Designing a minibinder against CRISPR-associated endonuclease Cas1

This site on the CRISPR-associated endonuclease Cas1 mixes nonpolar helical surface with polar groups and positively charged side chains. The chemical problem is to cover the greasy parts without cutting polar atoms off from water and leaving them unpartnered. All structures and binding changes here are computed, reflecting how a predictive model rates each variant's interface, and none is measured.

Target sequence: MRDSTAECGTTTVWVGDQGVRYYAHGRGLTTSSHLLEAQARASSNRNERLEVARRMYTKRFAGESVDAFTMQQLRGREGVRMARIYRSLSARYGVAWGGRSYDADDFSRSDPINAAISSANAALYGLVHSVIVALGCSPGLGIVHNGNSRAFVFDIADLYKADVFLPIAFEAVAETTADLFGEVRRRMRDRMKRQKLISQIVHDIQEVLGVEPELEASVVSLWDYQQGKVSAGTNWGSSWPS

Starting binder sequence: MSKLSPQLVLRIMKQMTAVFLGEAAHRQLDFIDPDDPDLTYEQVNKEFKRLFGEESSLEDYFD

Computed backbone of the complex, before any changes:
């Protein structure tokens, strides 16, 4: 982690080594530490893992009925939900659906709908991975998925597959006769803009891990305000409202 | 949805650059400190346009 050298200039914070160390942790490091700690605890503690999983599934299910479900029940309900969604999209767009099939090395060998889904997934996974790392979380510490270096990427990406990216894939296949992958990519980019998906992913990660964004923002703002006043060197003896 | 800080936006953009554009592009952002308390959206947006296209804007993706 960066040592916050730009922020620590020549203020009173430098005189107090403990204060400097605490300030650095309070800004970006404290925010990253809280999210990573929550993630690590949830990935390793059975009860906390289930609570996080329930929050993830609440975003996908249109009700409050998940509070009593076990992990196995949550996964089973998601499987049924996804099967229904695929059938609905197949009927709506007139695109035959025979099940998920994947060729990781060559999307062109898959049937068109599976190739489109794989293309949309690759974009989504890249985006989700970027946000996870930027927040200081681990891509591999999964809640629902495990045993994969991108387990948490898959957990978060699953929040958006049914409502955002599967419809794009099915619609693109139905409407496109040339450059399917280019069209899927353009539709994905446009949807990311229209939905402000990057900001949504940040918020959703914080919410499912149980870290309040307002508290973390207040801590950062307080440190910035405090350091700015001290660095300006004008009003600390009389005007700081401490 | 709370507005993201310019520091977090820059961190996200650096990771997107590494993932979608490659390591050489990622290193082009080394001169900007994501912990700079004076970082502005304008500074980040300037680099976003340079890397992801002049017709693009942070406001299209983050706000």
């Amino acid at each position: 982690m960066r040592d916050s050298t730009a922020e620590c200039g020549t203020t009173t914070v430098w005189v107090g080594d403990q204060g400097v160390r605490y300030y650095a942790h309070g800004r970006g490091l404290t925010t990253s530490s809280h999210l990573l700690e929550a993630q690590a605890r949830a990935s390793s503690n059975r009860n906390e893992r289930l609570e996080v999983a329930r929050r993830m599934y609440t975003k996908r299910f249109a009700g409050e009925s998940v509070d009593a479900f076990t992990m196995q029940q949550l996964r089973g309900r998601e499987g049924v939900r996804m099967a229904r969604i695929y059938r609905s999209l197949s009927a709506r767009y007139g695109v035959a659906w025979g099940g998920r099939s994947y060729d990781a090395d060559d999307f062109s060998r898959s049937d068109p709908i599976n190739a489109a889904i794989s293309s949309a997934n690759a974009a989504l996974y890249g985006l989700v991975h970027s946000v996870i790392v930027a927040l200081g979380c681990s891509p591999g510490l999964g809640i629902v998925h495990n045993g994969n270096s991108r387990a948490f990427v898959f957990d978060i990406a699953d929040l958006y597959k049914a409502d955002v990216f599967l419809p794009i894939a099915f619609e693109a296949v139905a409407e496109t006769t040339a450059d399917l992958f280019g069209e899927v990519r353009r539709r994905m980019r446009d949807r990311m803009k229209r939905q402000k998906l990057i900001s949504q992913i940040v918020h959703d990660i914080q919410e499912v891990l149980g870290v309040e964004p307002e508290l973390e923002a207040s801590v950062v703002s307080l440190w910035d305000y405090q350091q700015g006043k001290v660095s300006a060197g004008t009003n600390w003896g009389s005007s700081w409202p401490s | 949805m709370s507005k993201l800080s310019p520091q977090l936006v820059l961190r996200i953009m650096k990771q997107m650059t590494a993932v979608f554009l490659g390591e050489a592009a990622h290193r082009q952002l080394d001169f900007i400190d994501p912990d700079d308390p004076d970082l502005t959206y304008e500074q980040v947006n300037k680099e976003f346009k340079r890397l992801f296209g002049e017709e693009s804007s942070l406001e299209d993706y983050f706000d």

The 63-residue binder meets the target mainly through its first helix and the loops at its two ends. Each mutant is made from the current lead, the best design so far, and compared with it.

1. What happens when Met16Arg puts a positive charge in the binder's first helix? Prediction: Predicted binding is greatly reduced. Met16 rests against target Leu127 and Ile198, whereas the arginine mutant cannot be placed reliably on the target. Burying a charge between nonpolar side chains is costly, which is the likely reason.

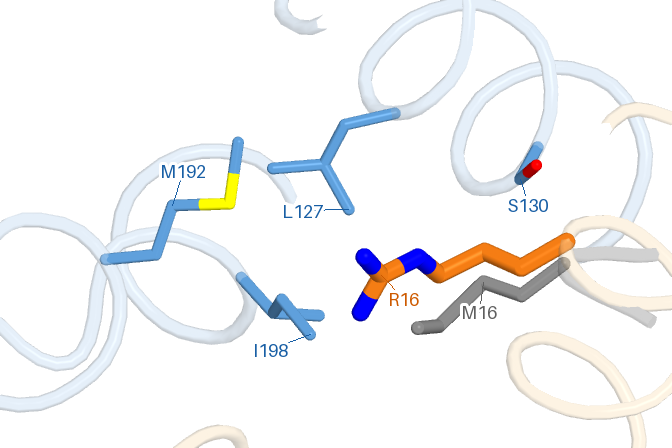
Met16Arg laid onto the earlier pose, with the old side chain gray, the new one orange, and target Leu127, Ser130, Met192 and Ile198 blue. Each close-up shows one of several predicted models, with close polar atoms joined by dashes; only those that persist from model to model count as bonds in the text.

2. How does Met16His, with a compact ring at the same position, fare? Prediction: The predicted effect is strongly negative, again with no dependable bound structure. Histidine is often neutral, but it is polar and less pliable than methionine, so it probably also fits poorly against target Leu127 and Ile198.

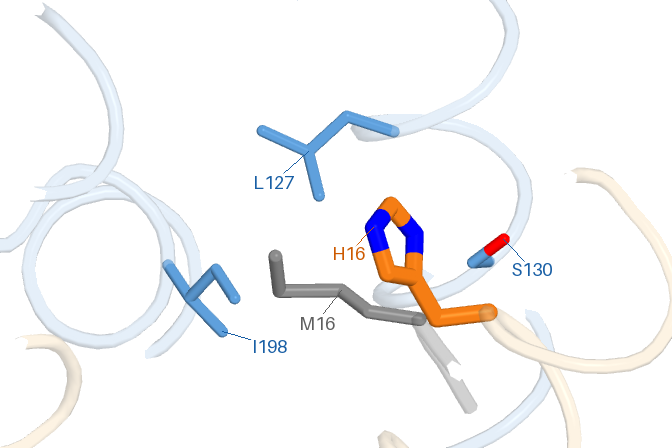
Met16His beside target Leu127, Ser130 and Ile198.

3. What does Met1Ser do at the binder's N-terminus? Prediction: Predicted binding is essentially unchanged, and the mutation is not kept. Met1 lies against target Ser199, Gln200 and His203, while serine makes no lasting contact and the binder shifts. These terminal contacts appear to contribute little.

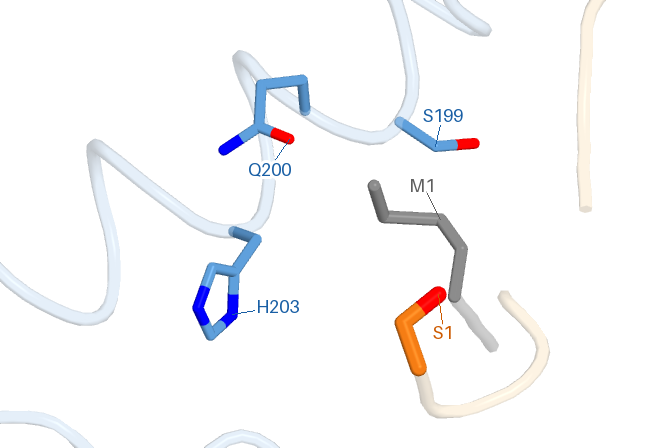
Met1Ser with target Ser199, Gln200 and His203.

4. What follows from Ala18Lys, which adds a long, charged side chain to the first helix? Prediction: Predicted binding is greatly improved, and this mutant becomes the current lead. The binder repositions, but neither residue steadily touches the target, so direct contacts do not explain the gain.

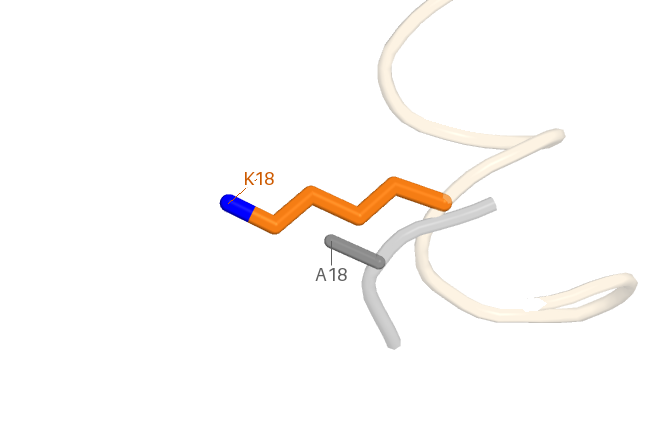
Ala18Lys, with no target residue near enough to draw.

5. How does the first helix respond to Gln15Arg? Prediction: The mutation has a large negative predicted effect. Gln15 sits against target Ser130 and Val133 and shares a backbone hydrogen bond with Ser130. With arginine, no convincing complex emerges, perhaps because a longer, charged group cannot occupy the place of a neutral amide.

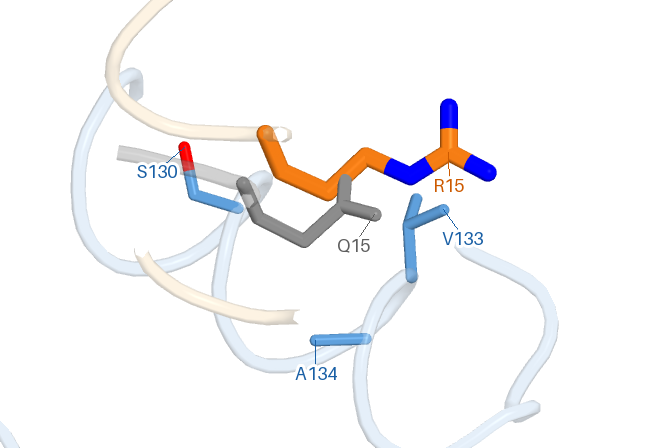
Gln15Arg near target Ser130, Val133 and Ala134.

6. What about Leu8Tyr, early in the same helix? Prediction: Predicted binding is sharply reduced. Leu8 nestles against target Ala134 and Leu135, and the tyrosine mutant's placement is uncertain. This nonpolar patch may lack room for the ring or a partner for its hydroxyl.

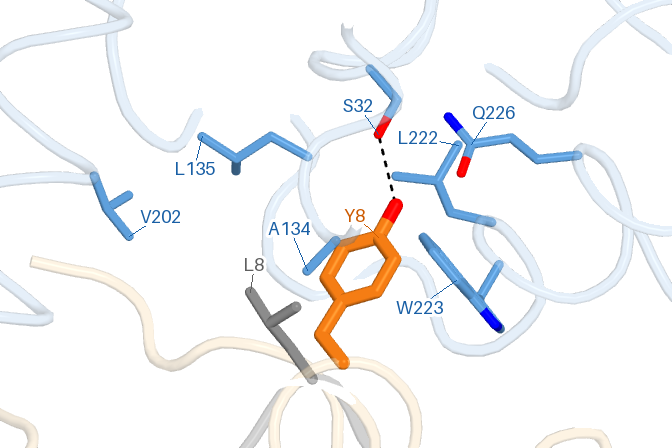
Leu8Tyr among target residues including Ala134, Leu135, Val202 and Trp223.

7. What if Gln15Ile exchanges the amide for a branched hydrocarbon? Prediction: The predicted effect is strongly negative. Isoleucine touches target Ser130, Val133 and Ala134, but the hydrogen bond to Ser130 disappears, and binder Arg11 leaves target Ala134 as the pose changes. New contacts elsewhere, including a salt bridge from binder Asp60 to target Lys193, do not compensate. Taken with the arginine result, this suggests that glutamine's shape and neutral polarity both matter.

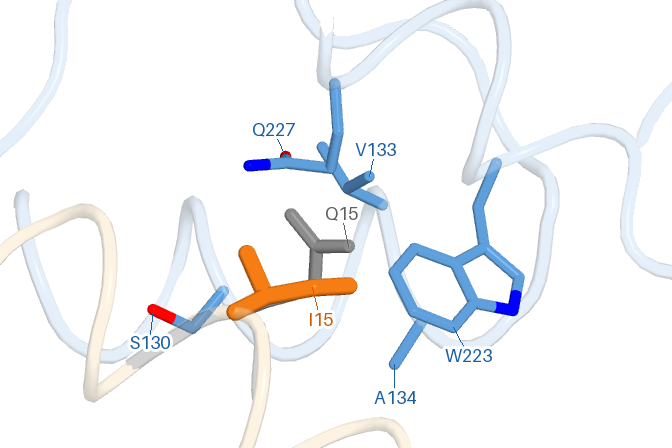
Gln15Ile with target Ser130, Val133 and Ala134, the old binder laid onto the new pose.

8. What comes of Pro37Leu, in a binder loop? Prediction: Predicted binding is reduced. Neither residue holds a target contact, yet the binder moves and its Met16 loses touch with target Leu127. Proline restricts the backbone, so replacing it may loosen a loop that helps position the binding helix.

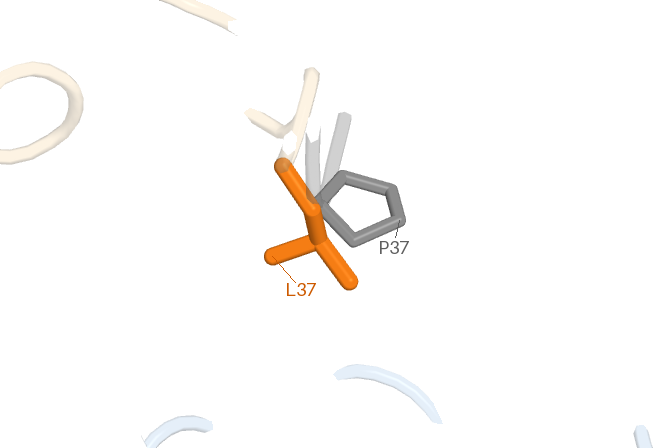
Pro37Leu, with no target residue within drawing range.

9. How do Arg11Ser/Gln15Phe behave together in the first helix? Prediction: The pair leaves predicted binding much reduced. In the current lead, Arg11 meets target Ala134 and Gln15 meets target Ser130 and Val133, but the mutant has no trustworthy pose. The result agrees with the other replacements of Gln15, although neither mutation can be blamed alone.

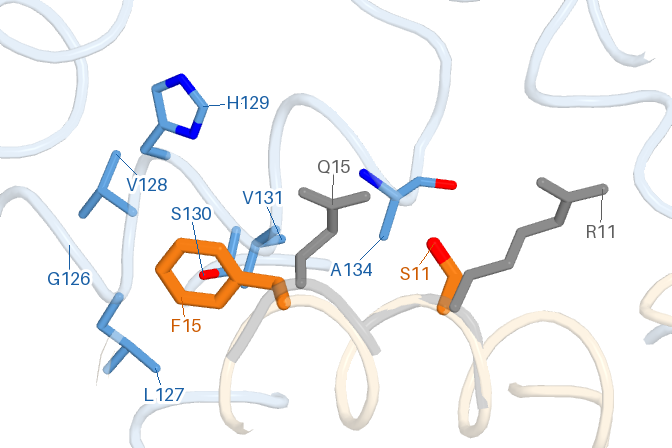
Arg11Ser/Gln15Phe laid onto the earlier pose, near target residues including His129, Ser130, Val131 and Ala134.

10. What is the effect of Arg11Pro/Asp60Ala, spanning the first helix and the C-terminal loop? Prediction: The predicted effect is heavily negative, and the bound arrangement becomes uncertain. Before the change, Arg11 touches target Ala134, while Asp60 lies against target Lys193 and makes a backbone hydrogen bond to target Lys196. Proline may disrupt the helix, and alanine removes a negative charge near the lysines, but their contributions cannot be separated.

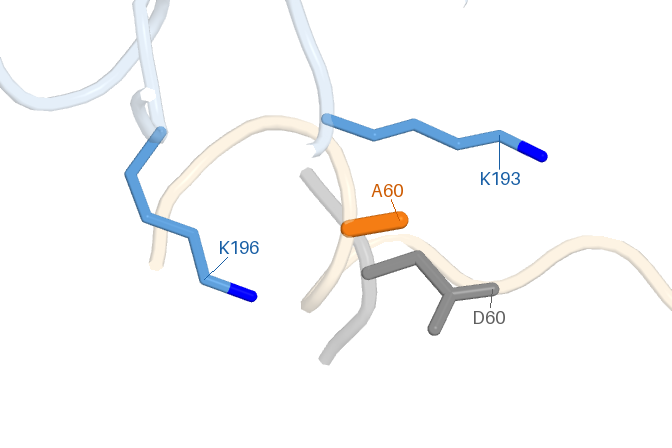
Asp60Ala laid onto the earlier pose, beside target Lys193 and Lys196.

11. Where does Met16Phe/Asp33Asn, a helix mutation paired with a loop mutation, leave the design? Prediction: Predicted binding is greatly reduced. In a shifted pose, Phe16 still reaches target Leu127 but lacks methionine's contact with target Ile198 and its backbone hydrogen bond to target Ser130. Binder position 33 has no stable contact either way. All the replacements of Met16 are consistent with a need for a flexible nonpolar chain, though Asp33Asn may contribute here.

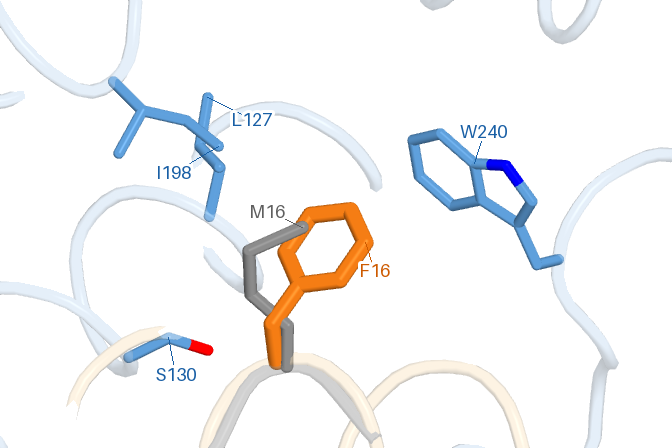
Met16Phe with target Leu127, Ser130, Ile198 and Trp240, the old binder laid onto the new pose.

12. What does lengthening an acid in the C-terminal loop, Asp60Glu, do? Prediction: Predicted binding is about unchanged, so aspartate stays. Glutamate preserves the contact with target Lys193 and the backbone hydrogen bond to target Lys196, and adds a salt bridge to Lys193 as the binder shifts. The attraction may only just repay the cost of taking water away from the charges.

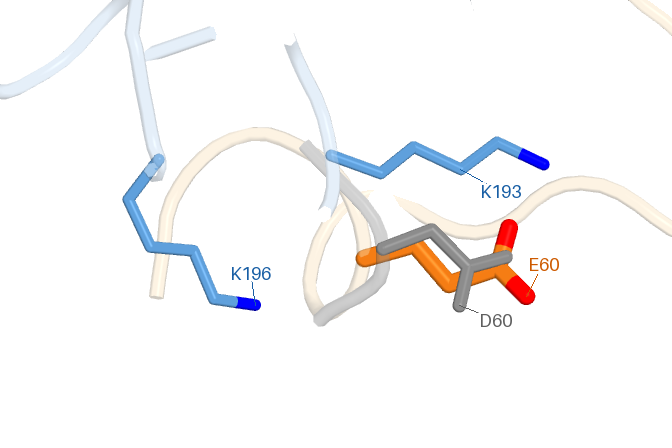
Asp60Glu next to target Lys193 and Lys196.

13. How does Val19Asn, placing a polar amide in the first helix, compare? Prediction: The predicted effect is positive, making this the current lead. Valine simply rests on target Gly126. In an adjusted pose, asparagine hydrogen-bonds to that glycine's backbone and to target His129 and Ser130. An amide both donates and accepts hydrogen bonds, which probably suits this polar patch.

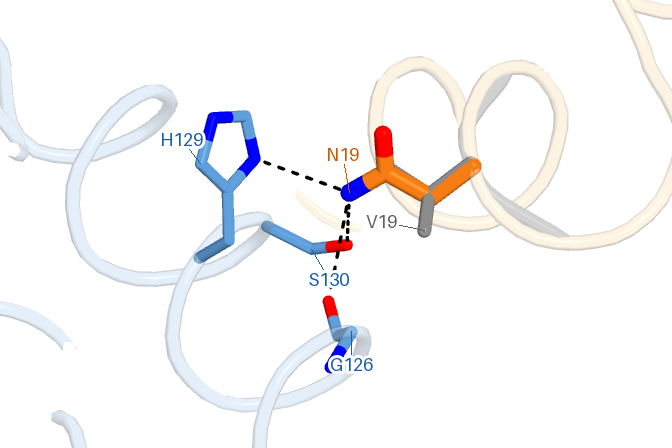
Val19Asn with target Gly126, His129 and Ser130, the old binder laid onto the new pose.

14. What happens with Asp38Glu, in a loop of the binder? Prediction: The predicted effect is roughly neutral, and the current lead stands. The pose moves, but neither acid engages the target consistently. Keeping the same charge away from the interface plausibly disturbs little.

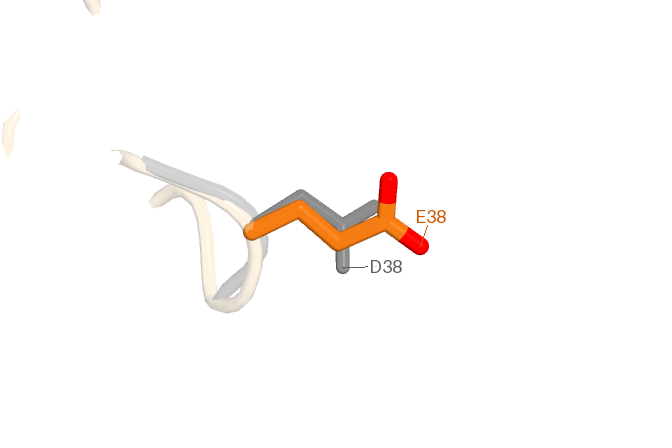
Asp38Glu, the old binder laid onto the new pose, with no target residue close enough to show.

15. What does an acid in the first helix, Leu8Glu, bring? Prediction: Predicted binding is severely reduced. Leucine's fit against target Ala134 and Leu135 gives way to a complex that cannot be modelled with confidence. A carboxylate is expensive to bury, and together with the tyrosine result this points to a preference for a moderately sized hydrocarbon.

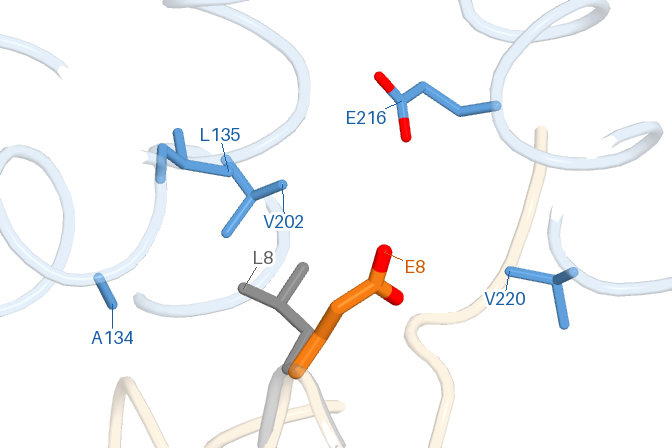
Leu8Glu laid onto the earlier pose, near target Ala134, Leu135, Val202, Glu216 and Val220.

16. How does Met13Val/Ile32Leu, a pair of nonpolar swaps in the first helix and a loop, turn out? Prediction: Predicted binding is improved, and both mutations join the current lead. Neither position has a persistent target contact before or after, and binder Tyr61 parts from target Arg189 as the pose changes. The contacts do not account for the gain. Altered packing within the binder is possible, but neither mutation can be credited alone.

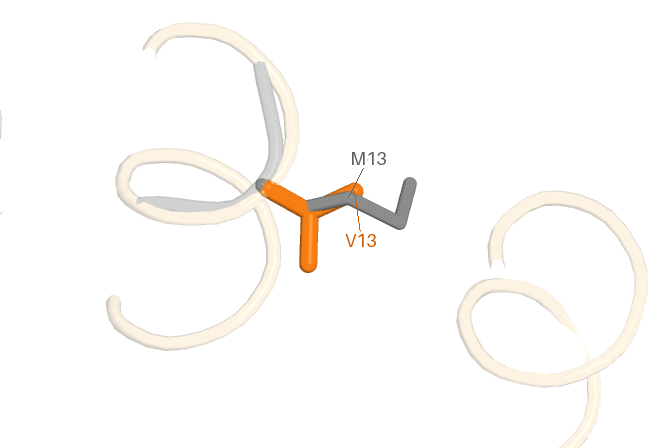
Met13Val, the old binder laid onto the new pose, with no target residue near enough to appear.

17. What results from Leu51Phe/Tyr61Leu, in the third helix and the C-terminal loop? Prediction: Their combined predicted effect is negative. Leu61 retains tyrosine's contacts with target Met192, Lys193 and Ile198 but no longer reaches target Trp240. Binder Ile12 gains a contact with target Val131, while binder position 51 forms no steady one. Losing aromatic packing against Trp240 is a plausible cause, though Leu51Phe could also affect the fold.

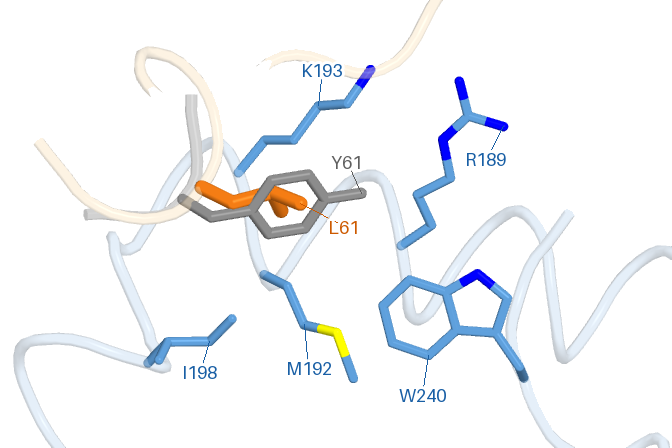
Tyr61Leu among target Arg189, Met192, Lys193, Ile198 and Trp240.

18. What if Asn19Thr trades the amide in the first helix for a hydroxyl? Prediction: Predicted binding is reduced, so asparagine stays. In the current lead, Asn19 hydrogen-bonds to target Gly126, His129 and Ser130, leans on target Trp236, and bonds backbone to backbone with target Trp236 and Gly237. Threonine, in a shifted pose, only touches Gly126 and bonds to Ser130. Short and branched like valine, it apparently cannot span the same network.

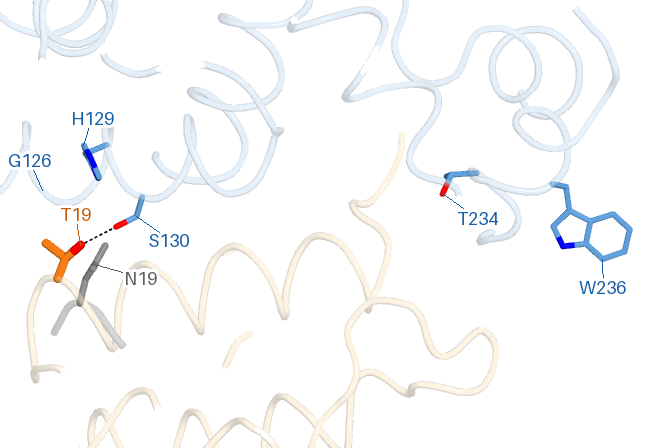
Asn19Thr with target Gly126, His129, Ser130, Thr234 and Trp236.

The best design overall is mutant 16, which carries Met13Val/Ala18Lys/Val19Asn/Ile32Leu. Its predicted binding is greatly improved over the start, and its interface is modelled with confidence.

Final binder sequence: MSKLSPQLVLRIVKQMTKNFLGEAAHRQLDFLDPDDPDLTYEQVNKEFKRLFGEESSLEDYFD

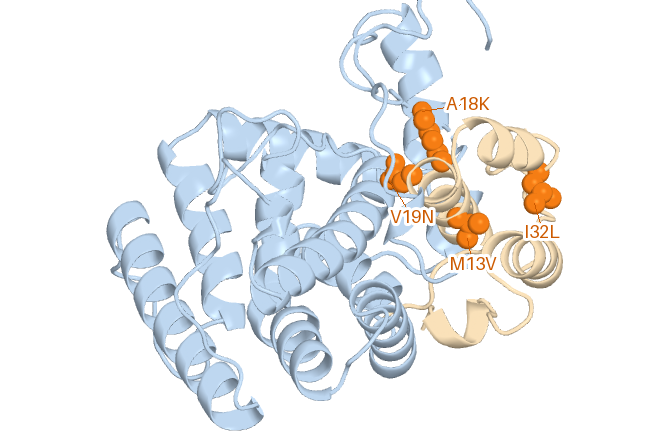
The whole final complex, with the target pale blue, the binder pale orange and the side chains that differ from the start as orange spheres.

For this target, the predictions favor a helix that lays well-fitted nonpolar side chains along the site: binder Leu8 against target Ala134 and Leu135, and flexible Met16 against target Leu127, Ile198 and Trp240. Binder Ile12 and Phe20 extend that face, although neither is varied here. Alongside it, the predictions favor neutral amides, with binder Gln15 at target Ser130 and Val133, and binder Asn19 at target Gly126, His129 and Ser130.

In the binder's C-terminal loop, either acid serves at position 60 beside target Lys193, and an aromatic residue at position 61 is tentatively preferred near target Trp240. Away from direct contact, the predictions favor binder Lys18, Pro37 and the Val13/Leu32 pair, while Met1 appears dispensable. They argue against charges or rings at binder positions 8 and 16, against replacing Gln15, and against short, branched side chains at position 19.